# Shaping a helical minibinder against a bacterial SCP2 domain

How can a binder grip a surface where greasy side chains lie among positive charges? This site on a bacterial SCP2 domain-containing protein mixes tryptophan, methionine and phenylalanine with several arginines. Nonpolar groups favor burial, while an arginine's charged tip needs water or a polar partner.

Target sequence: MMETFVSRLPAVVNNDPEFANVARFFSADILLECGAKQWLVHVRDGRVAGALGAPRFDTPWDFALRAPEDVWERFTRTLPPPLFTDIWALRMRVPEFRWEGNTLLAVRHARAVARMLELLRTCREQSDGRD

Starting 90-residue minibinder: RNLTKEEKKEFRRLMKEAKDFFAQALKALKEDKPKMFADLKDEYESGAGGLTDAEYAKKVEDLKEYTKMSVADLKDHEAKYLNSIRAEFS

Modelled complex:
């Protein structure tokens, strides 16, 4: 599930004009965790430079977004259920969803972080559309 | 509809937690803003990014708009989330 979405993420994000605008001052190494699986997403000045699976346990990152697979599944639906529509509701009301590390960096660039996660829905739609 | 005492308590708790979170986030964002400008200035003065004077001036203006939009976006997210709580308990 998330493997497919994250593999599409660099192309989808880097072709999104809204992300280019809202992330133009955003650089971060982001750990995405879905259940037992992890990816390191490298963002540099509003572009995803890489999205690498299974990072070594000691690889540094700026902040992490962690949740079980079922939370990511609900968030990435075209019509997410209540509380799963945006990252603020997710952060505030879904205890299994965690922002960890340099959360000030994530808040500083909250629209960029929110847009990148919204674009996971686009990644899912492209996956489902191939079926 | 008439809320129970327990529902009123939960509503007040959720509203307070949200307001406290966004107030703290907005304060942190405001306090962090001068650092963003200082970092851009340091990049320009060190020559690290190879910025011309004109490019630096344009990036400064763009950063002003970016930080203004960041504050507005966070306030908009707060307003929408508070309204979603109100709708949940209406």
């Amino acid at each position: 599930m998330m493997e497919t979405f994250v593999s599409r993420l660099p192309a989808v994000v880097n072709n999104d004009p809204e992300f280019a605008n809202v992330a133009r001052f955003f650089s971060a190494d982001i750990l995405l965790e879905c259940g037992a699986k992890q990816w390191l997403v490298h963002v540099r000045d509003g572009r995803v430079a890489g999205a690498l699976g299974a990072p070594r346990f000691d690889t540094p990152w700026d902040f992490a977004l962690r949740a079980p697979e079922d939370v990511w599944e609900r968030f990435t639906r075209t019509l997410p259920p209540p509380l799963f529509t945006d990252i603020w509701a997710l952060r505030m009301r879904v205890p299994e969803f965690r922002w960890e590390g340099n959360t000030l960096l994530a808040v500083r660039h909250a629209r960029a972080v929110a847009r990148m996660l919204e674009l996971l829905r686009t990644c899912r739609e492209q996956s489902d559309g191939r079926d | 509809r008439n809320l129970t005492k327990e529902e009123k308590k939960e509503f007040r708790r959720l509203m307070k937690e949200a307001k406290d979170f966004f107030a703290q986030a907005l304060k942190a964002l405001k306090e962090d803003k001068p650092k963003m400008f200082a970092d851009l200035k340091d990049e320009y003065e060190s020559g690290a990014g190879g910025l011309t004077d004109a490019e630096y001036a344009k990036k400064v203006e763009d950063l002003k708009e970016y930080t203004k939009m960041s504050v507005a976006d966070l306030k908009d997210h707060e307003a929408k989330y508070l309204n979603s709580i109100r709708a949940e308990f209406s």

Every structure and outcome here is a computer's prediction of the interface, and none is a laboratory measurement. Each mutant is compared with the parent, meaning the best design so far. Replacements are always in the binder, which meets the target through two helices.

## D62→Y

Binder D62, in the second helix, rests against F25 in a target loop. As a result of D62→Y, predicted affinity is lost.

The tyrosine still meets target F25, but binder Y66 loses contact with target R24. The larger ring may disturb its neighbors, and it gives up a negative charge near an arginine.

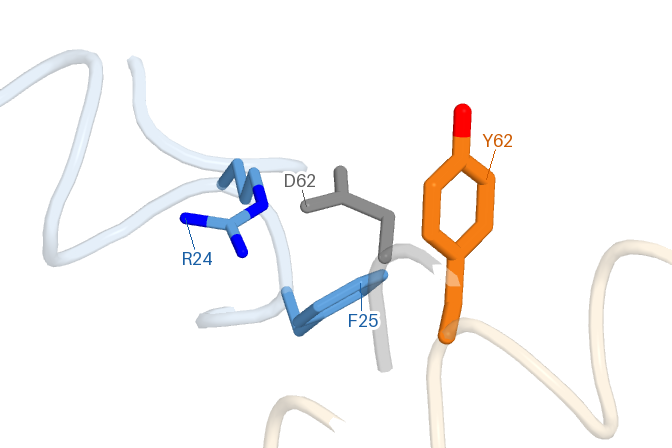
D62→Y near target R24 and F25, with the old side chain gray, the new one orange and target residues blue. Each close-up shows one of several predicted models, with close polar atoms joined by dashes; the text follows the consensus of the predictions, so the two can differ.

## A25→T

Binder A25, in the first helix, only grazes target V107. With A25→T, modelled affinity stays about where it was.

Threonine reaches V107 and binder F21 picks up target R91, while binder H77 loses its hydrogen bond to target W88. These shifts may cancel, or may each matter little.

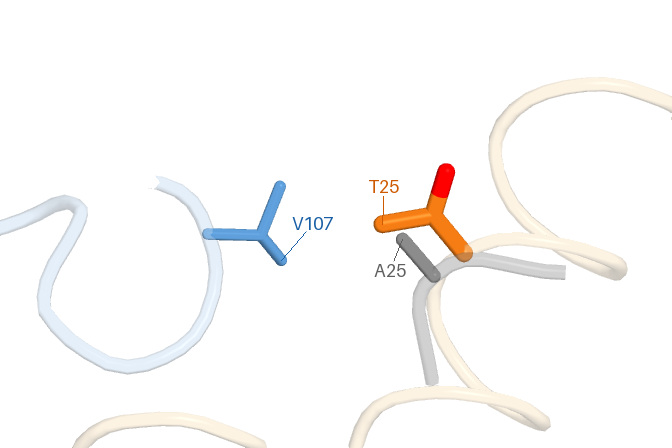
A25→T beside target V107.

## F21→Y, Y66→N and S70→T

Binder F21 lies against target W88 and M92, and S70 brushes target R108. Binder Y66 touches target V22, R24, F25 and H109, hydrogen bonding to H109 and the V22 backbone. This mutant shows much poorer predicted binding.

Y21 adds a hydrogen bond to target R91 and T70 meets R108, but N66 retains only F25. Both the lost contacts at 66 and the new hydroxyl at 21 could contribute.

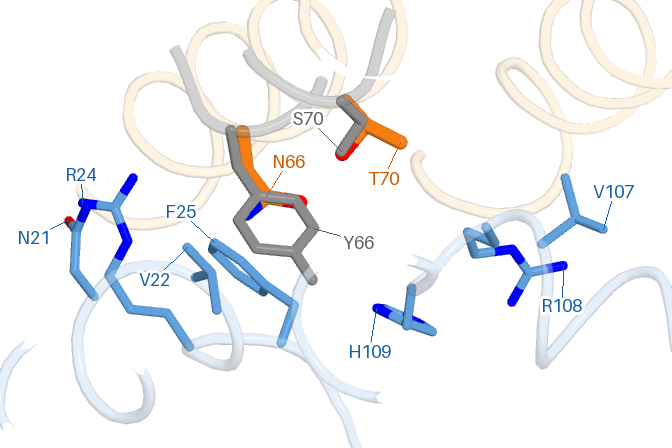
Y66→N and S70→T with target V22, R24, F25, R108 and H109.

## M69→P

Binder M69, within the second helix, has only a glancing contact with target N21. As a result of M69→P, a great deal of predicted affinity is lost.

Proline touches target R111, which does not explain the drop. It lacks the backbone NH needed for helical hydrogen bonding, so it probably distorts a helix that carries much of the interface.

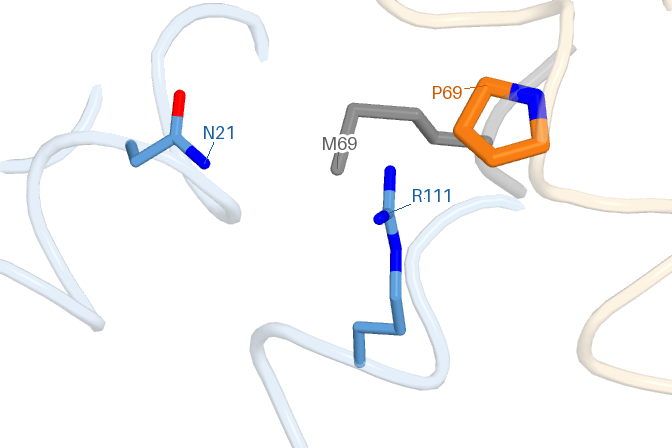
M69→P near target N21 and R111.

## H77→F

Binder H77, farther along the second helix, lies against target W88 and hydrogen bonds to it. With H77→F, computed affinity rises, and this mutant becomes the parent.

Phenylalanine gives up the hydrogen bond but contacts target W88, A110, R111 and A114, while binder Y81 also reaches W88. This largely nonpolar patch seems to value a hydrophobic ring above a polar bond.

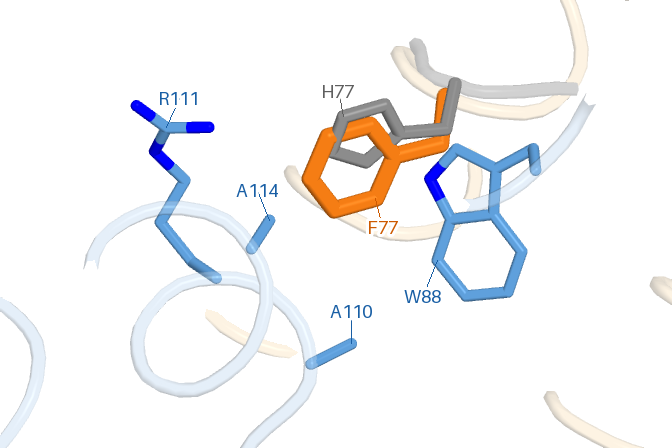
H77→F among target W88, A110, R111 and A114.

## A28→P, D32→M and D62→E

Binder A28 skims target L104, while D32 touches L104 and forms a salt bridge with target R108. Binder D62 now meets target F25 and makes a backbone hydrogen bond with R24. The mutant shows poorer modelled binding.

P28 and M32 contact L104, and E62 keeps F25, but the salt bridge and the R24 bond disappear. Those losses or a proline in the first helix could be responsible.

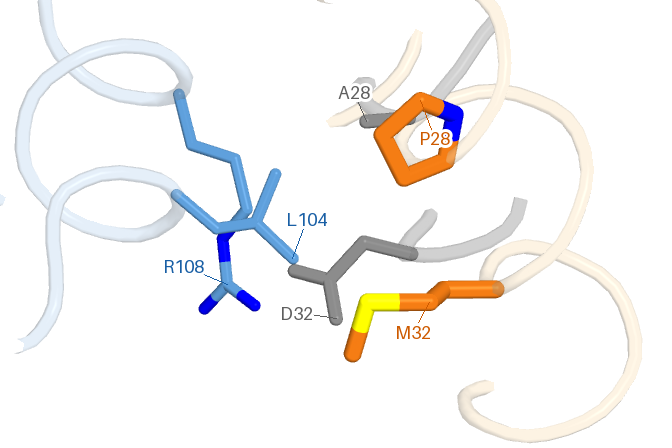
D32→M and A28→P near target L104 and R108.

## A28→D, K33→N and Y66→E

Binder A28 lies at the edge of target L104, and K33 has no stable partner on the target. Binder Y66 contacts target R24, F25 and H109, with hydrogen bonds to H109 and the V22 backbone. As a result of these replacements, predicted affinity is gained, and all three pass into the new parent.

D28 remains peripheral, N33 hydrogen bonds to target R108, and E66 keeps F25 and the H109 bond. Adding two acids and removing a lysine plausibly suits this arginine-rich site, though no single replacement can be credited.

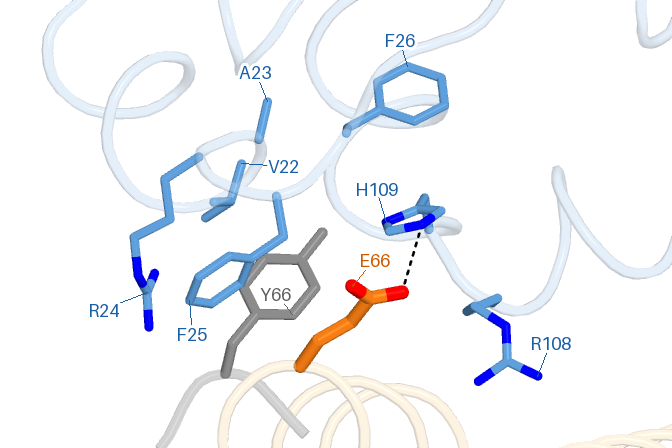
Y66→E with target V22, R24, F25, R108 and H109.

## F22→W

Binder F22, in the first helix, sits against target W88 and M92. With F22→W, expected affinity stays roughly level, so the parent is kept.

Tryptophan meets the same residues, while binder Y81 loses target A89. The larger ring apparently fits without finding anything new.

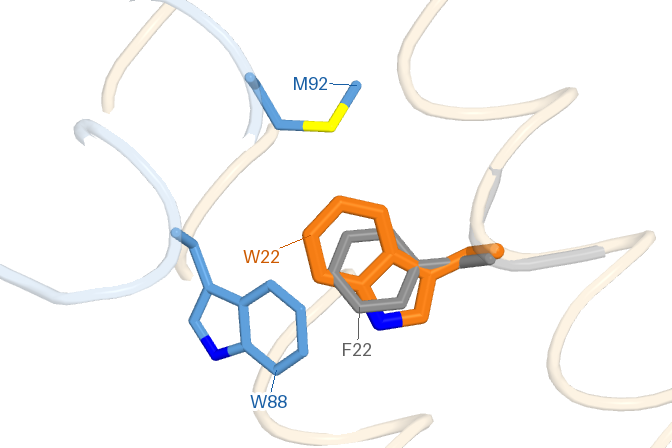
F22→W beside target W88 and M92.

## A25→M, L29→M and M36→W

Binder A25 grazes target V107, L29 contacts target L104 and R108, and M36 leans on R108. This mutant shows essentially unchanged predicted binding.

M25 reaches target W88 and V107, and W36 adds target L105. However, M29 lets go of L104, and binder D32 loses its salt bridge. Extra packing may offset those losses.

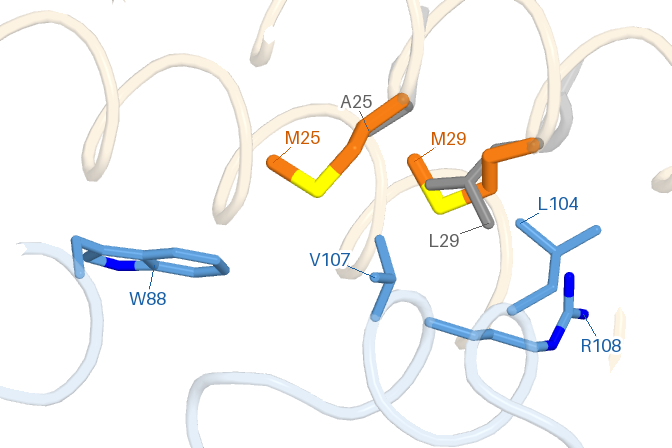
L29→M and A25→M near target W88, L104, V107 and R108.

## F21→Y, E66→F and E88→K

Binder F21 contacts target W88 and M92, and E66 touches target F25 and hydrogen bonds to H109. Binder E88 forms a salt bridge with target R93. As a result of these replacements, much of the modelled affinity is lost.

Y21 adds target R91, F66 adds target R108 but cannot make the H109 bond, and K88 sets a positive charge beside R93. Repulsion is a likely contributor, although Y21 has now appeared in two much weaker predictions.

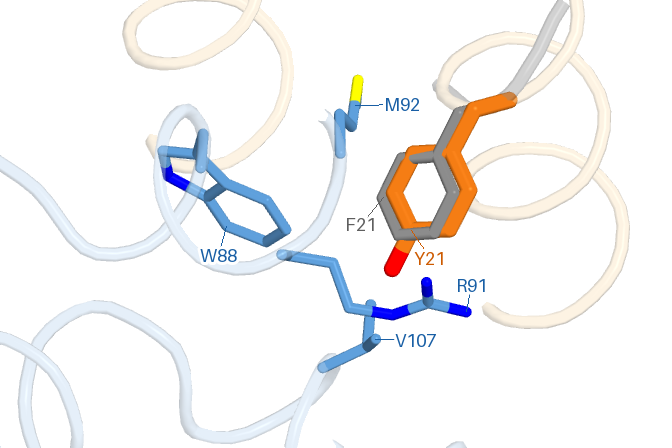
F21→Y with target W88, R91, M92 and V107.

## E66→M, D76→E and F77→M

Binder E66 meets target F25 and H109, D76 forms a salt bridge with target R111, and F77 covers target W88, A110 and R111. With these replacements, computed affinity stays near the parent's.

M66 exchanges the H109 hydrogen bond for contact with target R108, and E76 loses the salt bridge. M77 retains the ring's partners and adds target I87, suggesting that position 77 needs hydrophobic bulk more than aromaticity.

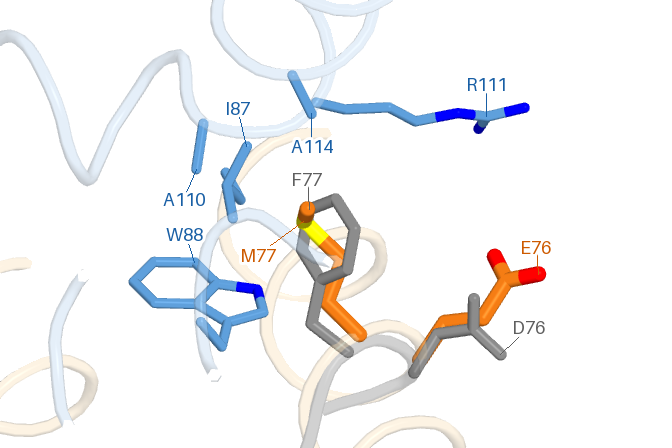
F77→M and D76→E near target I87, W88, A110 and R111.

## L14→I, L29→F and E65→L

Binder L14 rests on target R93, and L29 on target L104 and R108. Binder E65 touches target F25 and forms a salt bridge with R24. The mutant shows about the same predicted binding.

I14 keeps R93, F29 adds target V107, and L65 holds F25 without the salt bridge. Binder L74 loses target W88 and V107, so the packing seems to be redistributed with no net benefit.

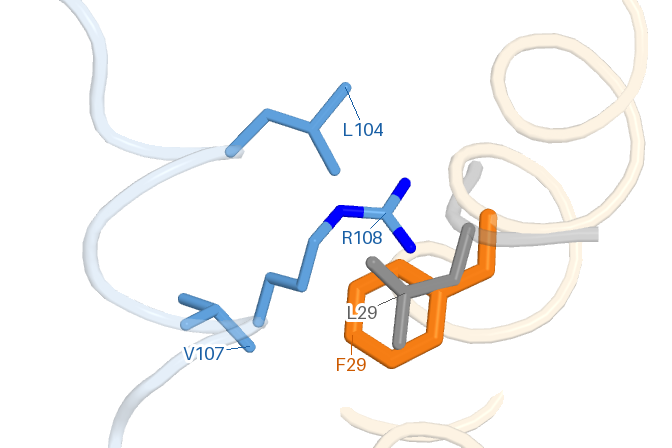
L29→F beside target L104, V107 and R108.

## N33→Q

Binder N33 hydrogen bonds to target R108. As a result of N33→Q, expected affinity is neither gained nor lost to any clear degree.

The longer amide makes no lasting contact, but binder T67 hydrogen bonds to R108 and S70 to its backbone. The bond from position 33 appears replaceable.

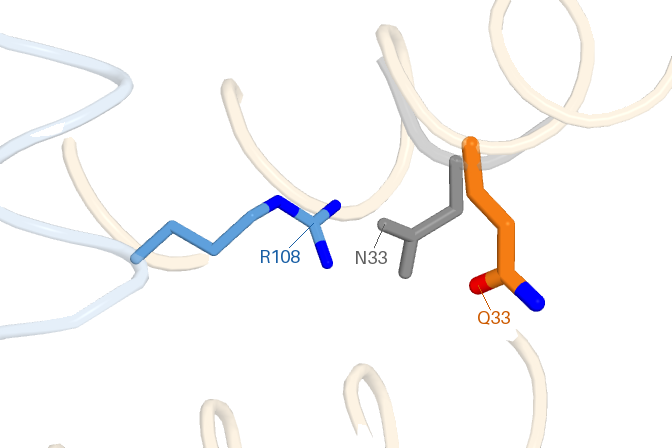
N33→Q near target R108.

## E17→Y, F22→Y and D73→N

Binder E17 brushes target M92, F22 contacts target W88 and M92, and D73 forms a salt bridge with target R111. With these replacements, modelled affinity falls.

Y17 settles on M92, but Y22 loses W88, as do binder L74 and Y81. Neutral N73 touches R111 without a salt bridge. Thinner coverage of the tryptophan and the missing charge are both plausible causes.

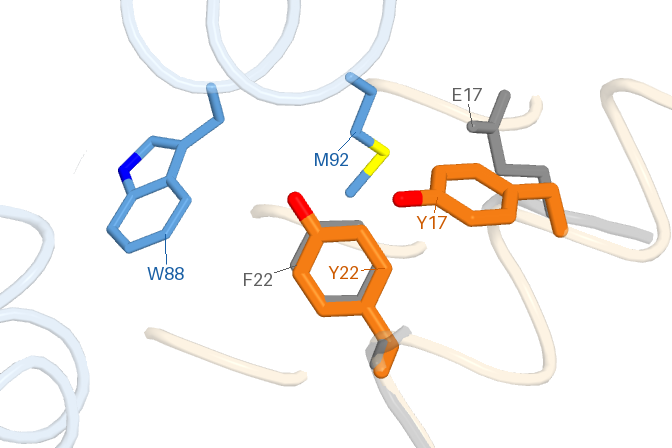
F22→Y and E17→Y near target W88 and M92.

## L14→Q

Binder L14, early in the first helix, lies along target R93. The L14→Q mutant shows virtually unchanged computed binding.

Glutamine keeps the contact and adds a hydrogen bond to R93. Such a bond may do little more than replace one with water.

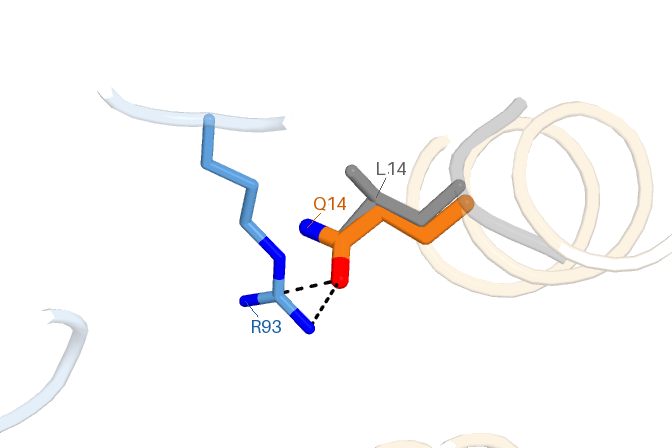
L14→Q beside target R93.

## L29→A, L74→F and D76→N

Binder L29 contacts target L104 and R108, L74 nestles against target W88 and V107, and D76 pairs with target R111. As a result of these replacements, predicted affinity drops sharply.

A29 has only a backbone hydrogen bond with R108, F74 trades W88 for R108, and N76 loses R111. Earlier mutants tolerate losing either the D76 bridge or L74's contacts, so the truncation at 29, crowding at 74 or the combined damage may matter more.

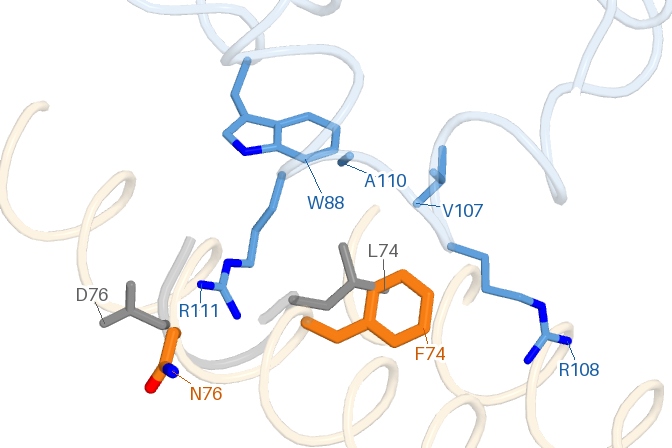
L74→F and D76→N with target W88, V107, R108, A110 and R111.

## F21→L, D32→L and D73→R

Binder F21 lies on target W88 and M92, while D32 and D73 form salt bridges with target R108 and R111, respectively. With these replacements, expected affinity falls steeply.

L21 keeps its partners, and R73 hydrogen bonds to the backbone of target V22. Both salt bridges vanish, along with that of binder D76. A positive charge against R111 is probably costly, and the smaller residue at 21 may contribute.

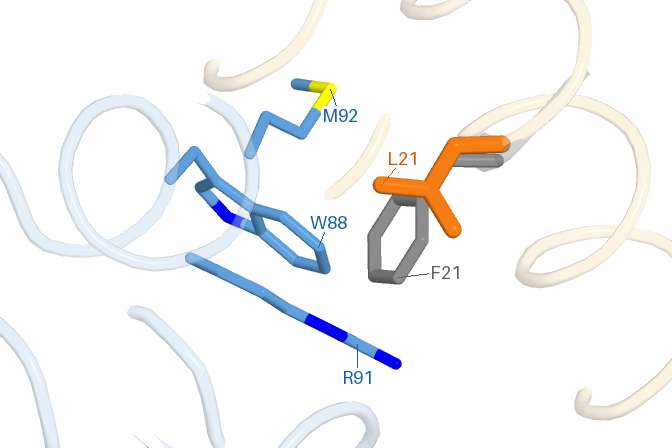
F21→L near target W88, R91 and M92.

## D28→F

Binder D28 makes only marginal contact with target L104. The D28→F mutant shows about the same modelled binding.

Phenylalanine is no more engaged than aspartate, suggesting that neither charge nor size matters much here.

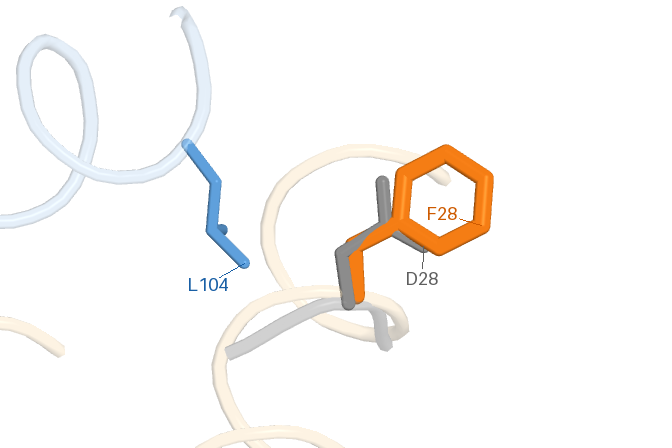
D28→F near target L104.

## The resulting design

The best design carries H77→F, A28→D, K33→N and Y66→E. It is predicted to bind far better than the starting minibinder, with a confidently modelled interface.

Final sequence: RNLTKEEKKEFRRLMKEAKDFFAQALKDLKEDNPKMFADLKDEYESGAGGLTDAEYAKKVEDLKEETKMSVADLKDFEAKYLNSIRAEFS

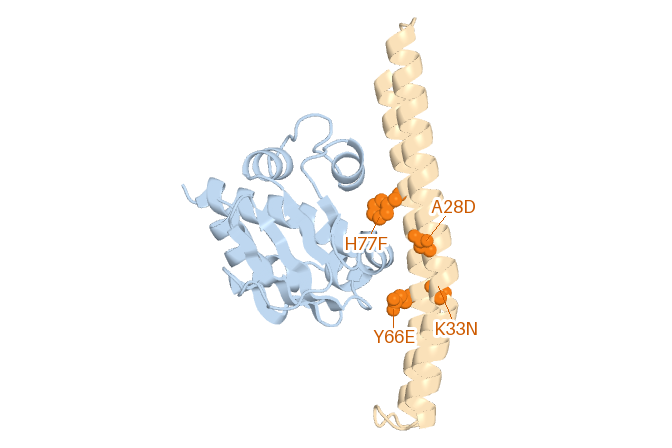
The final complex, with the target pale blue, the binder pale orange and side chains that differ from the start as orange spheres.

## What this target wants

The predictions favor hydrophobic coverage of target W88, M92 and their neighbors by binder F21, F22, L74, F77 and Y81. The clearest individual gain comes from phenylalanine at 77, where methionine also seems acceptable. Position 22 accepts tryptophan, and position 29 suits a sizeable nonpolar residue. Every mutant altering F21 fares much worse, though always alongside other replacements.

Around this patch, the predictions favor acids facing arginines: binder D32 with target R108, E65 with R24, D73 and D76 with R111, and E88 with R93. Some bridges can be lost when packing grows elsewhere. Binder D62 is preferred to tyrosine beside target F25, and glutamate or methionine at 66 can reach both F25 and H109. Binder positions 14, 25, 28 and 33 tolerate some variation.

The predictions disfavor proline within the binding helices, positive charges facing target arginines, and combinations that strip packing from W88 while removing an acid.